Mutating a minibinder against a Pasteurellaceae winged helix protein

The surface this binder covers is almost entirely helical. Aromatic and aliphatic side chains from both ends of the target chain form a broad hydrophobic face, with polar and charged groups around it and a loop tryptophan to one side. The target is a winged helix DNA-binding protein from Pasteurellaceae, possibly a single domain of it, and the binder is a 71-residue protein with four helices.

Target sequence: MQQIQHNINALFNHFNEIIGLYRQLAKRLGVGYNTLAVLYCIYFHGQCTQKMIGESWWLPKQTVNNLTQEMLGKGWLEQVDDASPRRGKLLRFTAEGLAFAEPIVQAVMQAERATFTALGDEHCEMMLGVTARYAELFKHYSNLNTDAE

Starting binder: SSSFFASGMPLKYAEFMQELMNYLRYGMGKPDDEKSKEMRKRILSTLKSMKDESGNENVAKLYDTFKEIFQ

Here is the predicted structure of the unmutated complex.
């Protein structure tokens, strides 16, 4: 009991610390964490709707709207006019917006690349595999608790 | 090999793990609470994003498993 709770708390603290390091890096690069998430989404996909950005990074609709409207006003984003009205407006970087976003996204990606190179592909796959096994065991034992009645 | 390193996948993995551990600490004991329902939705959204963007088999398995758990 104590060891299991200790492990859960330690994992939470480790991943919370990693997220904090991303927040610090974004700050050093001159952007907020939510701005970084928007830049990432558009950079990776080439073009995104506001809905895609919000769902990808679990951001409130008003937050995504405020950030993307600011970038549109600065001339960093543009709307794709042939987008289906049902899916919402697709947004993509202008040349100026890409010149702003690319160094930021690349700096974060370079830090990630260096980290995962040092870990090695085998450890990365083991991390994901252990997480999947953990989920399988949790599913099994959470169903047993449901069926205990 | 590099798909996991691109597009903030390591960050999304860290967010998923933090969200899951927080759900285990808080949300599991209060499953009908609106905050707990939001936690489950957030976990699934993060996993779906990771699945769709990485193409990684273990991430797809994670998503399918948690989708079933949170049914």
């Amino acid at each position: 009991m104590q060891q299991i709770q200790h492990n859960i708390n330690a994992l939470f603290n480790h991943f919370n610390e990693i997220i904090g390091l991303y927040r610090q890096l974004a700050k050093r690069l001159g952007v907020g964490y939510n701005t970084l998430a928007v830049l990432y989404c558009i950079y990776f996909h080439g073009q995104c709707t506001q809905k895609m950005i919000g769902e990808s990074w679990w951001l409130p609709k008003q937050t995504v709207n405020n950030l993307t409207q600011e970038m549109l006003g600065k001339g960093w984003l543009e709307q794709v006019d042939d987008a289906s009205p049902r899916r919402g407006k697709l947004l993509r970087f202008t040349a100026e917006g890409l010149a702003f976003a690319e160094p930021i996204v690349q700096a974060v990606m370079q830090a990630e690349r260096a980290t995962f190179t040092a870990l090695g592909d085998e450890h990365c796959e083991m991390m994901l595999g252990v997480t999947a096994r953990y989920a399988e065991l949790f599913k099994h034992y959470s169903n047993l608790n449901t069926d205990a009645e | 090999s590099s798909s996991f390193f691109a597009s903030g996948m390591p960050l999304k993995y860290a967010e998923f793990m933090q969200e899951l551990m927080n759900y285990l600490r808080y949300g599991m004991g209060k499953p009908d609470d609106e905050k707990s329902k939001e936690m489950r939705k957030r976990i699934l959204s993060t996993l779906k994003s990771m699945k769709d963007e990485s193409g990684n088999e273990n991430v797809a398995k994670l998503y399918d498993t948690f989708k079933e758990i949170f049914q």

All structures and outcomes here are computed, so each verdict reflects a predicted interface and nothing has been measured in an assay. Each round mutates the running best and is compared with it, and mutations always refer to binder residues.

1. Phe66→Gly is predicted to weaken binding. The phenylalanine, in helix 4, rests against the target's Ala135, whereas glycine keeps no lasting contact. The binder's Phe70 picks up target Phe138, evidently without making up the difference. Removing the ring probably leaves a gap, and glycine may also loosen the helix. The starting design remains the running best.

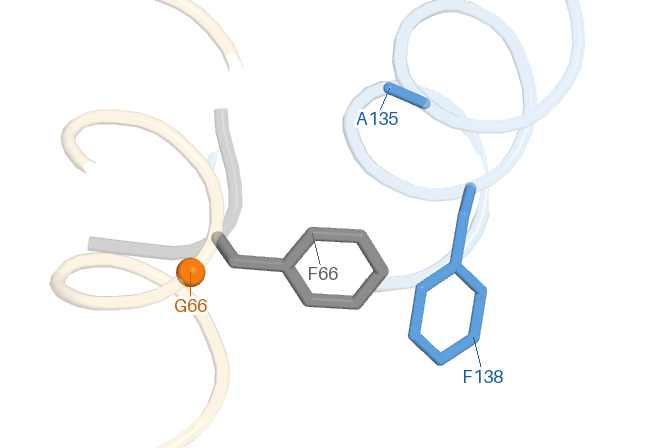
Phe66→Gly beside target Ala135 and Phe138, with the old side chain gray, the new one orange and target residues blue, as in all the close-ups. The close-ups each come from a single predicted structure, whose polar contacts are dashed; only those that persist from model to model count as bonds in the text.

2. Gln18→Leu + Leu20→His leaves predicted binding about where it was. Both sit in helix 2. Leucine at 18 still touches the target's Phe12 and Asn16 but loses Ile19 and the hydrogen bond to Asn16. Histidine at 20 keeps the packing on target Tyr134, adds a hydrogen bond to it and reaches Phe138. Losses and gains may cancel, or neither may matter much. The pair is not kept.

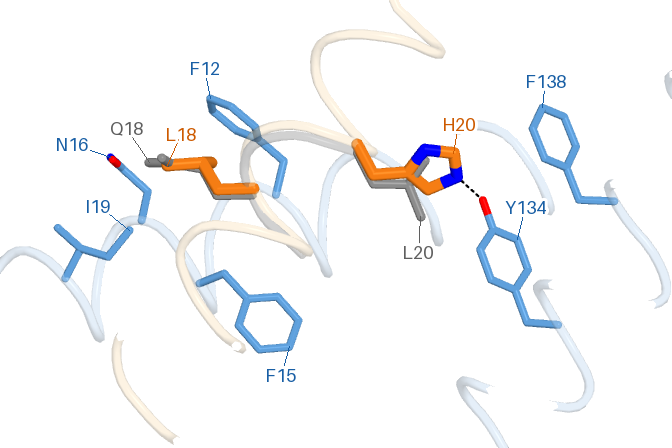
Gln18→Leu + Leu20→His with target Phe12, Phe15, Asn16, Ile19, Tyr134 and Phe138.

3. With Leu20→Phe + Ser49→Gln, predicted binding weakens sharply. Beforehand, Leu20 lies against the target's Tyr134, and Ser49 in helix 3 packs on and hydrogen-bonds to target Ser56. The variant cannot be placed reliably on the target, so there are no new contacts to read. Both replacements are larger and either might crowd its site, but this round cannot separate them. Both are dropped.

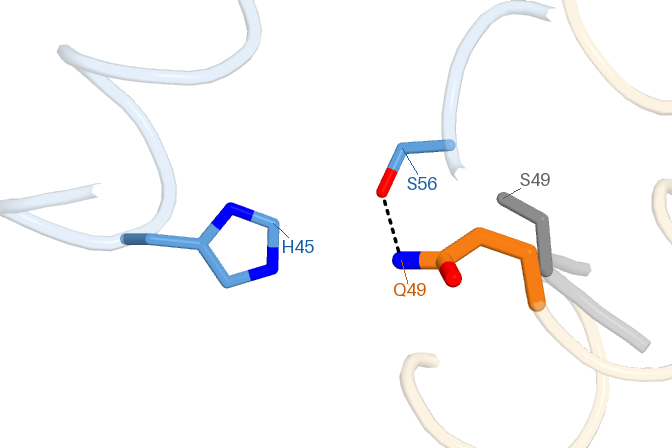
Ser49→Gln near target His45 and Ser56.

4. Tyr13→Met + Lys61→Tyr is predicted to weaken binding greatly, and the docking becomes uncertain. Tyr13 in helix 2 lies among the target's Phe15, Met127, Leu128 and Thr131, with a hydrogen bond to the threonine. Methionine offers neither the flat ring nor the hydroxyl. Lys61 in helix 4 has no persistent target contact, which makes the lost tyrosine the likelier cause, although it is not tested alone. The running best is unchanged.

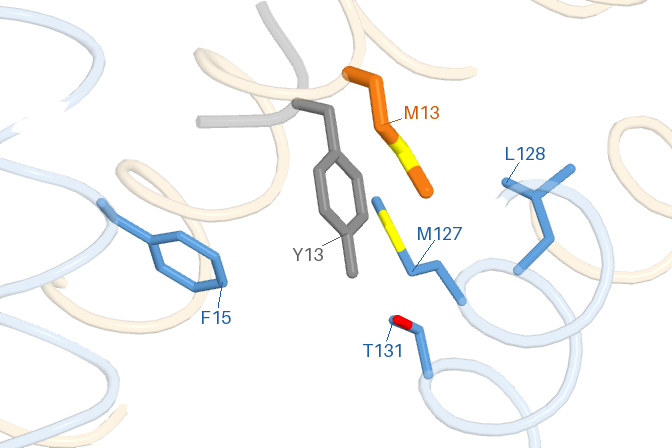
Tyr13→Met among target Phe15, Met127, Leu128 and Thr131.

5. Glu15→Met makes no appreciable difference to predicted binding. The helix 2 glutamate touches the target's Ile19 and hydrogen-bonds to Tyr33, while methionine lies against Trp57 and Trp58 instead. The binder's Glu19 and Thr46 gain contacts with Trp58, but its Ser45, Ser49 and Glu53 each give up an interaction with Trp58 or Ser56. This looks like an even exchange of polar contact for hydrophobic packing, and glutamate stays.

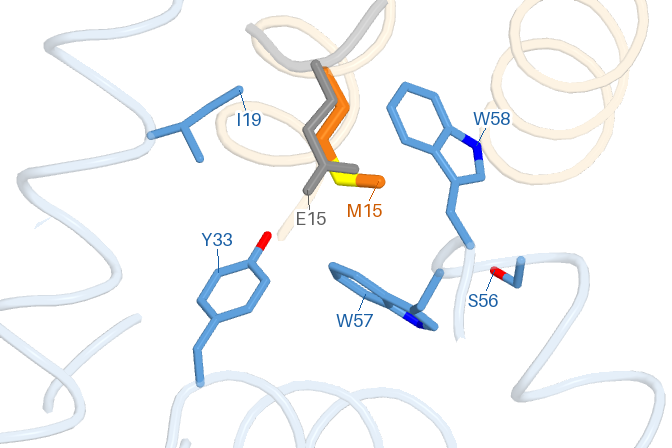
Glu15→Met with target Ile19, Tyr33, Ser56, Trp57 and Trp58.

6. For Glu53→Gln, predicted binding is essentially unchanged. In helix 3, the glutamate packs against the target's Phe44 and His45 and hydrogen-bonds to His45 and Ser56. Glutamine retains only Phe44, while the binder's Glu38 gains target Trp58. The charge and its hydrogen bonds seem to bring little net benefit, perhaps because they only repay the cost of taking a carboxylate out of water. The mutation is not adopted.

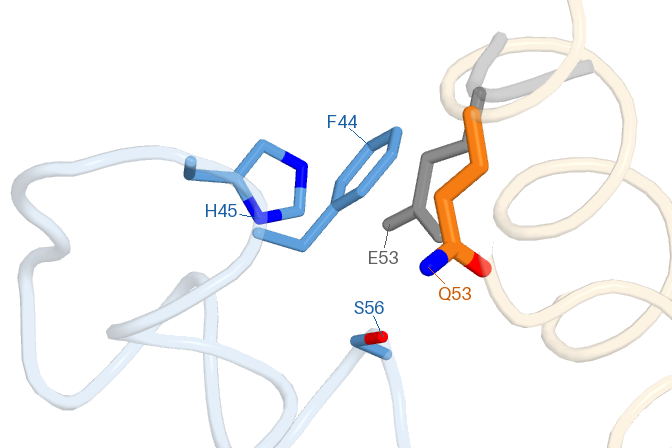
Glu53→Gln beside target Phe44, His45 and Ser56.

7. Met21→Ile + Arg42→Ile weakens binding in the prediction. Met21 in helix 2 reaches the target's Ile8, Leu11 and Phe12, and the shorter, branched isoleucine loses Ile8. At position 42 in helix 3, both arginine and isoleucine touch target Trp58. The visible loss suggests that this hydrophobic patch rewards a long, flexible side chain, though the arginine may matter too. Neither mutation is kept.

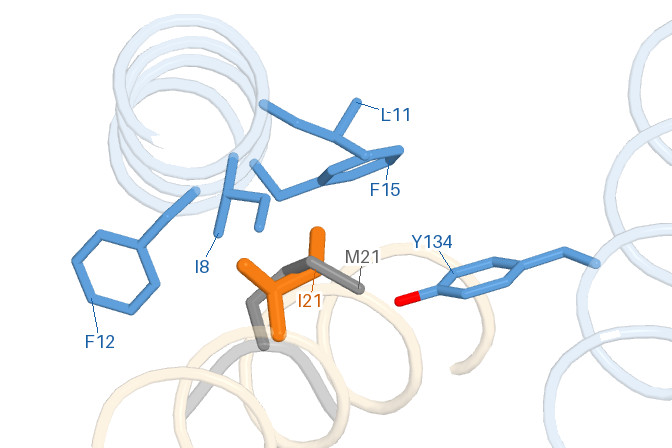
Met21→Ile with target Ile8, Leu11, Phe12, Phe15 and Tyr134.

8. Glu53→Leu + Asn58→Gln is predicted to strengthen binding. Leucine at 53 keeps the target's Phe44 and gives up the contacts with His45 and Ser56. In helix 4, Asn58 has no regular partner, and the longer glutamine just grazes target Leu128. Elsewhere, binder Glu38 gains Trp58 and binder Lys12 loses a hydrogen bond to Ser56. A nonpolar side chain plausibly suits the Phe44 ring better than glutamate or glutamine, but the contacts explain little and the credit belongs to the pair. This becomes the running best.

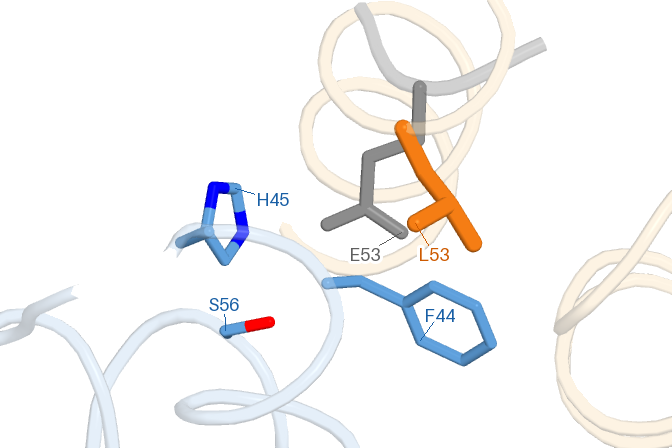
Glu53→Leu next to target Phe44, His45 and Ser56.

9. Leu11→Lys + Glu15→Asn brings a large drop in predicted binding, with no dependable model of the complex. The binder's Leu11, in helix 2, sits among the target's Tyr22, Tyr33 and Trp57, and its backbone hydrogen-bonds to Tyr22. Glu15 touches target Ile19 and Trp57 and bonds to Tyr33. Burying a lysine charge in that aromatic pocket is probably costly. Since methionine is tolerated at 15, the lysine is the stronger suspect, although asparagine may be too short there. The pair is discarded.

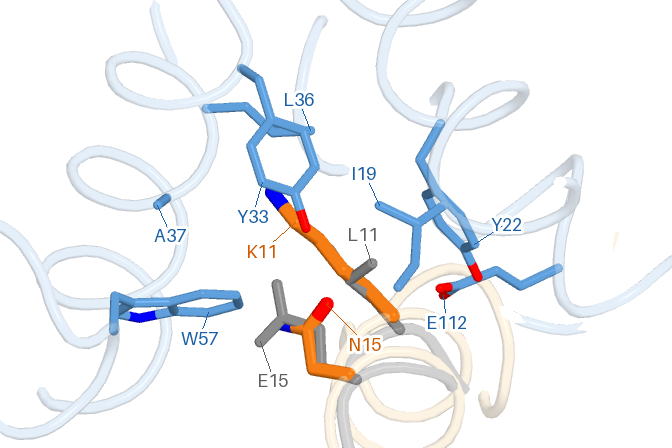
Leu11→Lys + Glu15→Asn, laid onto the earlier design's pose, with target Ile19, Tyr22, Tyr33, Leu36, Ala37, Trp57 and Glu112.

10. Glu15→Gln + Leu20→Pro is expected to weaken binding severely, and no convincing arrangement emerges. Glutamine is a mild substitute for the glutamate facing the target's Tyr33. Proline, however, replaces the leucine on target Tyr134 and removes a backbone hydrogen-bond donor in the middle of helix 2. Distortion of this main contact helix is the most plausible explanation, though the pair does not prove it. Neither goes forward.

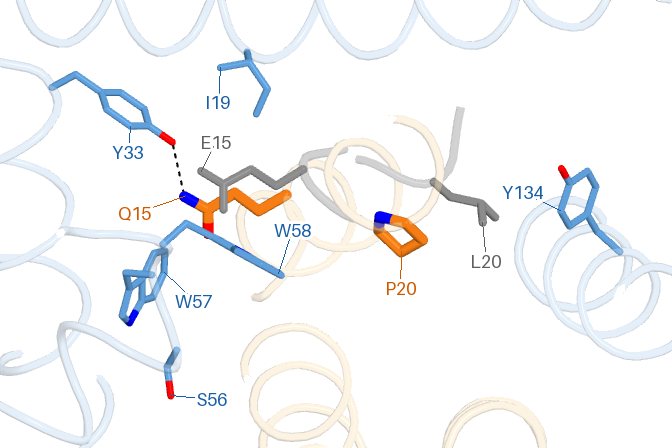
Glu15→Gln + Leu20→Pro with target Ile19, Tyr33, Ser56, Trp57, Trp58 and Tyr134.

11. Pro10→Gly strengthens predicted binding. At the start of helix 2, proline packs against the target's Glu112 and Phe116. Glycine gives up that packing but makes a backbone hydrogen bond to Glu112, presumably through the amide hydrogen that proline lacks. The binder's Ser2 also gains packing on target Phe116 and hydrogen bonds to Asp121, while its Gln18 loses the bond to Asn16. The freed backbone may let this end of the binder settle more closely. Gly10 joins the running best.

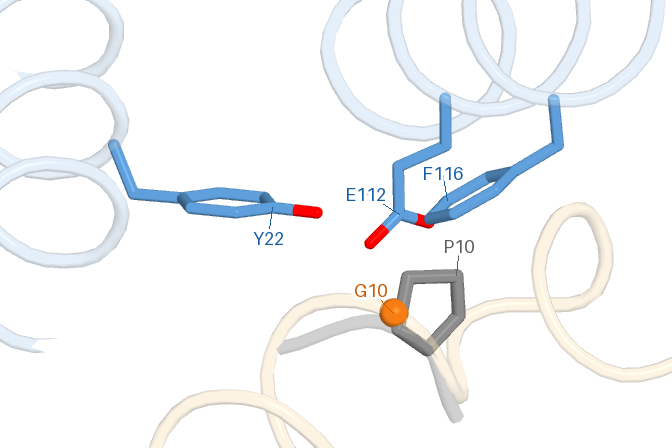
Pro10→Gly near target Tyr22, Glu112 and Phe116.

12. Ala6→Leu + Leu62→Ile is predicted to strengthen binding. In helix 1, leucine touches the target's Arg113 as alanine does, with more nonpolar surface to lay along the arginine's aliphatic stem. In helix 4, isoleucine keeps target Thr131 and adds Ala132. Nearby, binder Gln58 now packs on Leu128 and Ala132, and binder Val59 on Leu128, although Ser2 and Phe5 in helix 1 shed some contacts. Better seating of helix 4 is a reasonable inference, but neither mutation is isolated. Both are carried forward.

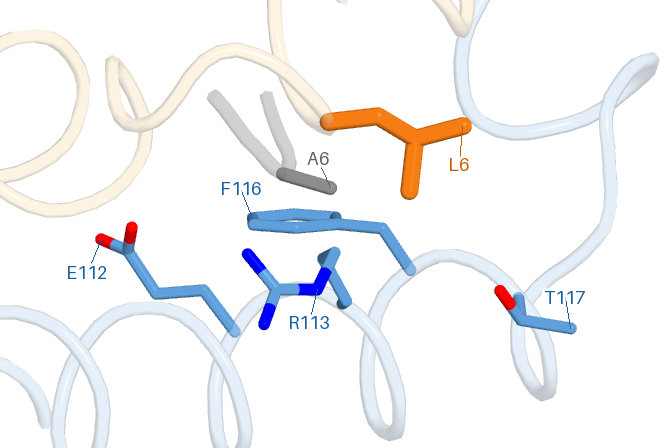
Ala6→Leu with target Glu112, Arg113, Phe116 and Thr117.

13. After Ala14→Lys + Glu38→Tyr, predicted binding is far weaker and the binder's position is no longer well defined. Ala14 in helix 2 lightly brushes the target's Phe15, Ile18 and Ile19, and Glu38 in helix 3 touches target Trp58. A long, charged lysine probably fits poorly where a methyl group faces hydrophobic residues, but a contribution from the tyrosine cannot be excluded. The running best stands.

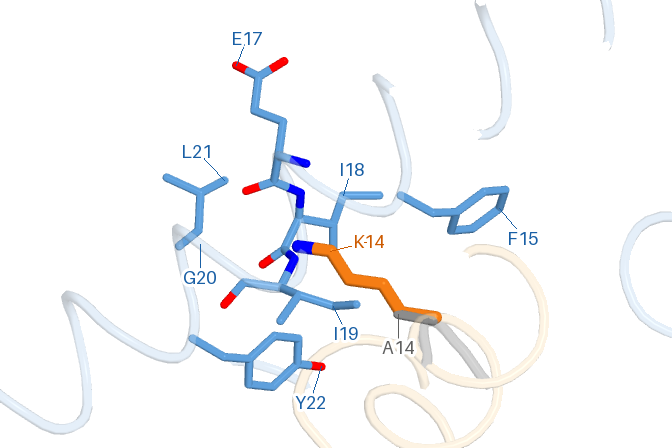
Ala14→Lys, laid onto the earlier design's pose, with target Phe15, Glu17, Ile18, Ile19, Gly20, Leu21 and Tyr22.

14. Lys12→Arg + Ile69→Val has little effect on predicted binding. Arginine in helix 2 preserves the lysine's packing on the target's Trp57 and its hydrogen bond to the Ser56 backbone, but not the bond to that serine's side chain. Valine in helix 4 touches target Phe138 and Lys139 just as isoleucine does. These conservative swaps appear to preserve what matters, and they are not kept.

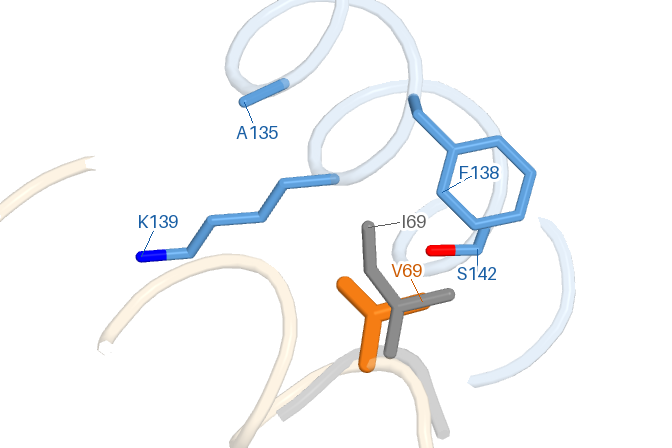
Ile69→Val with target Ala135, Phe138, Lys139 and Ser142.

15. Gln58→Pro + Thr65→Glu, both in helix 4, is predicted to weaken binding. Proline loses the glutamine's packing on the target's Leu128 and Ala132. Glutamate keeps the threonine's contacts with target Ala135 and Lys139 and adds a hydrogen bond to the Glu136 backbone, but it also brings its negative charge close to that of Glu136. Lost packing, repulsion or both could be responsible. The pair is set aside.

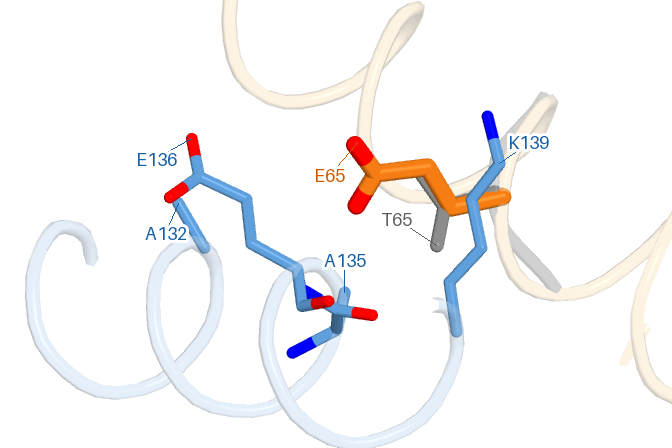
Thr65→Glu with target Ala132, Ala135, Glu136 and Lys139.

16. Leu20→Phe on its own neither strengthens nor weakens predicted binding noticeably. The ring keeps the target's Tyr134 and extends to Phe138, as histidine does in round 2, again without an overall gain. This tolerance points to Ser49→Gln as the likelier problem in round 3, although the surrounding design has since changed. Leucine stays.

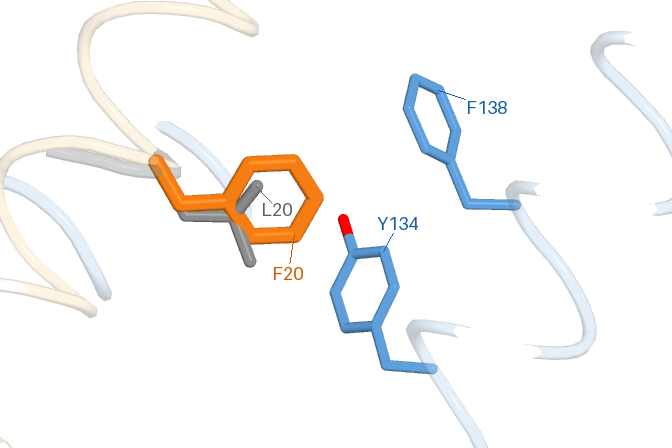
Leu20→Phe beside target Tyr134 and Phe138.

17. With Leu11→Trp, predicted binding stays about level. Tryptophan retains the leucine's packing on the target's Tyr22, Tyr33 and Trp57 and its backbone hydrogen bonds to Tyr22 and Glu112. It also reaches target Leu36, Ala37 and Tyr40 and hydrogen-bonds to Tyr33, while binder Glu15 loses Trp57. The pocket seems to have room for a larger hydrophobic group, but the contacts do not explain why filling it brings no benefit. The mutation is not adopted.

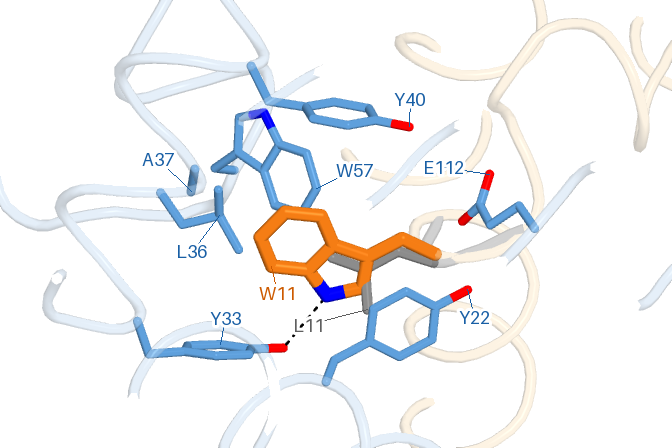
Leu11→Trp among target Tyr22, Tyr33, Leu36, Ala37, Tyr40, Trp57 and Glu112.

The overall best is the design from round 12, carrying Ala6→Leu + Pro10→Gly + Glu53→Leu + Asn58→Gln + Leu62→Ile. It is predicted to bind far more strongly than the starting design, and its interface is modelled with confidence.

Final binder: SSSFFLSGMGLKYAEFMQELMNYLRYGMGKPDDEKSKEMRKRILSTLKSMKDLSGNEQVAKIYDTFKEIFQ

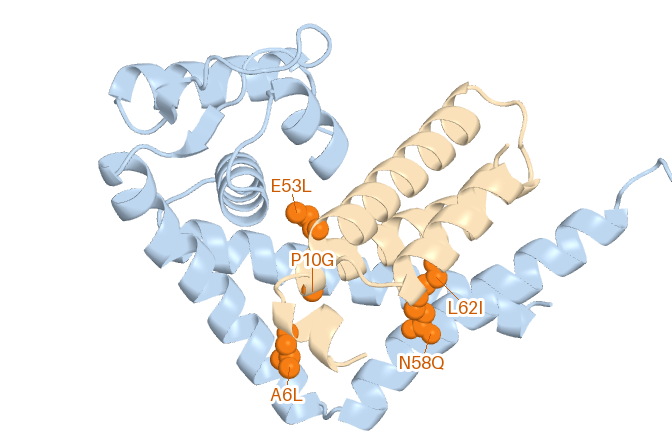
The whole final complex, with the target pale blue, the binder pale orange and the side chains that differ from the start as orange spheres.

The predictions favor a binder whose helix 2 stays intact and carries the core of the interface. That means leucine or tryptophan at position 11 in the target's Tyr22, Tyr33 and Trp57 pocket, and leucine or an aromatic residue at 20 against target Tyr134. Paired mutations suggest keeping tyrosine at 13 by target Phe15 and Thr131, a small residue at 14, and the reach of methionine at 21 toward target Ile8. The clearest single gain is glycine at 10, whose backbone can bond to target Glu112.

Around that core, the predictions favor Phe66 against the target's Ala135 and, on evidence from pairs, leucine at 6 by target Arg113, leucine at 53 by target Phe44 and His45, and Gln58 and Ile62 along the target's Leu128 to Ala132 stretch. Serine is the safer choice at 49, facing target Ser56. The likely things to avoid are lysine at the hydrophobic sites 11 and 14, proline at 10, 20 or 58, glycine at 66, and an acidic side chain near target Glu136. Extra contacts from a larger side chain do not by themselves mean stronger predicted binding.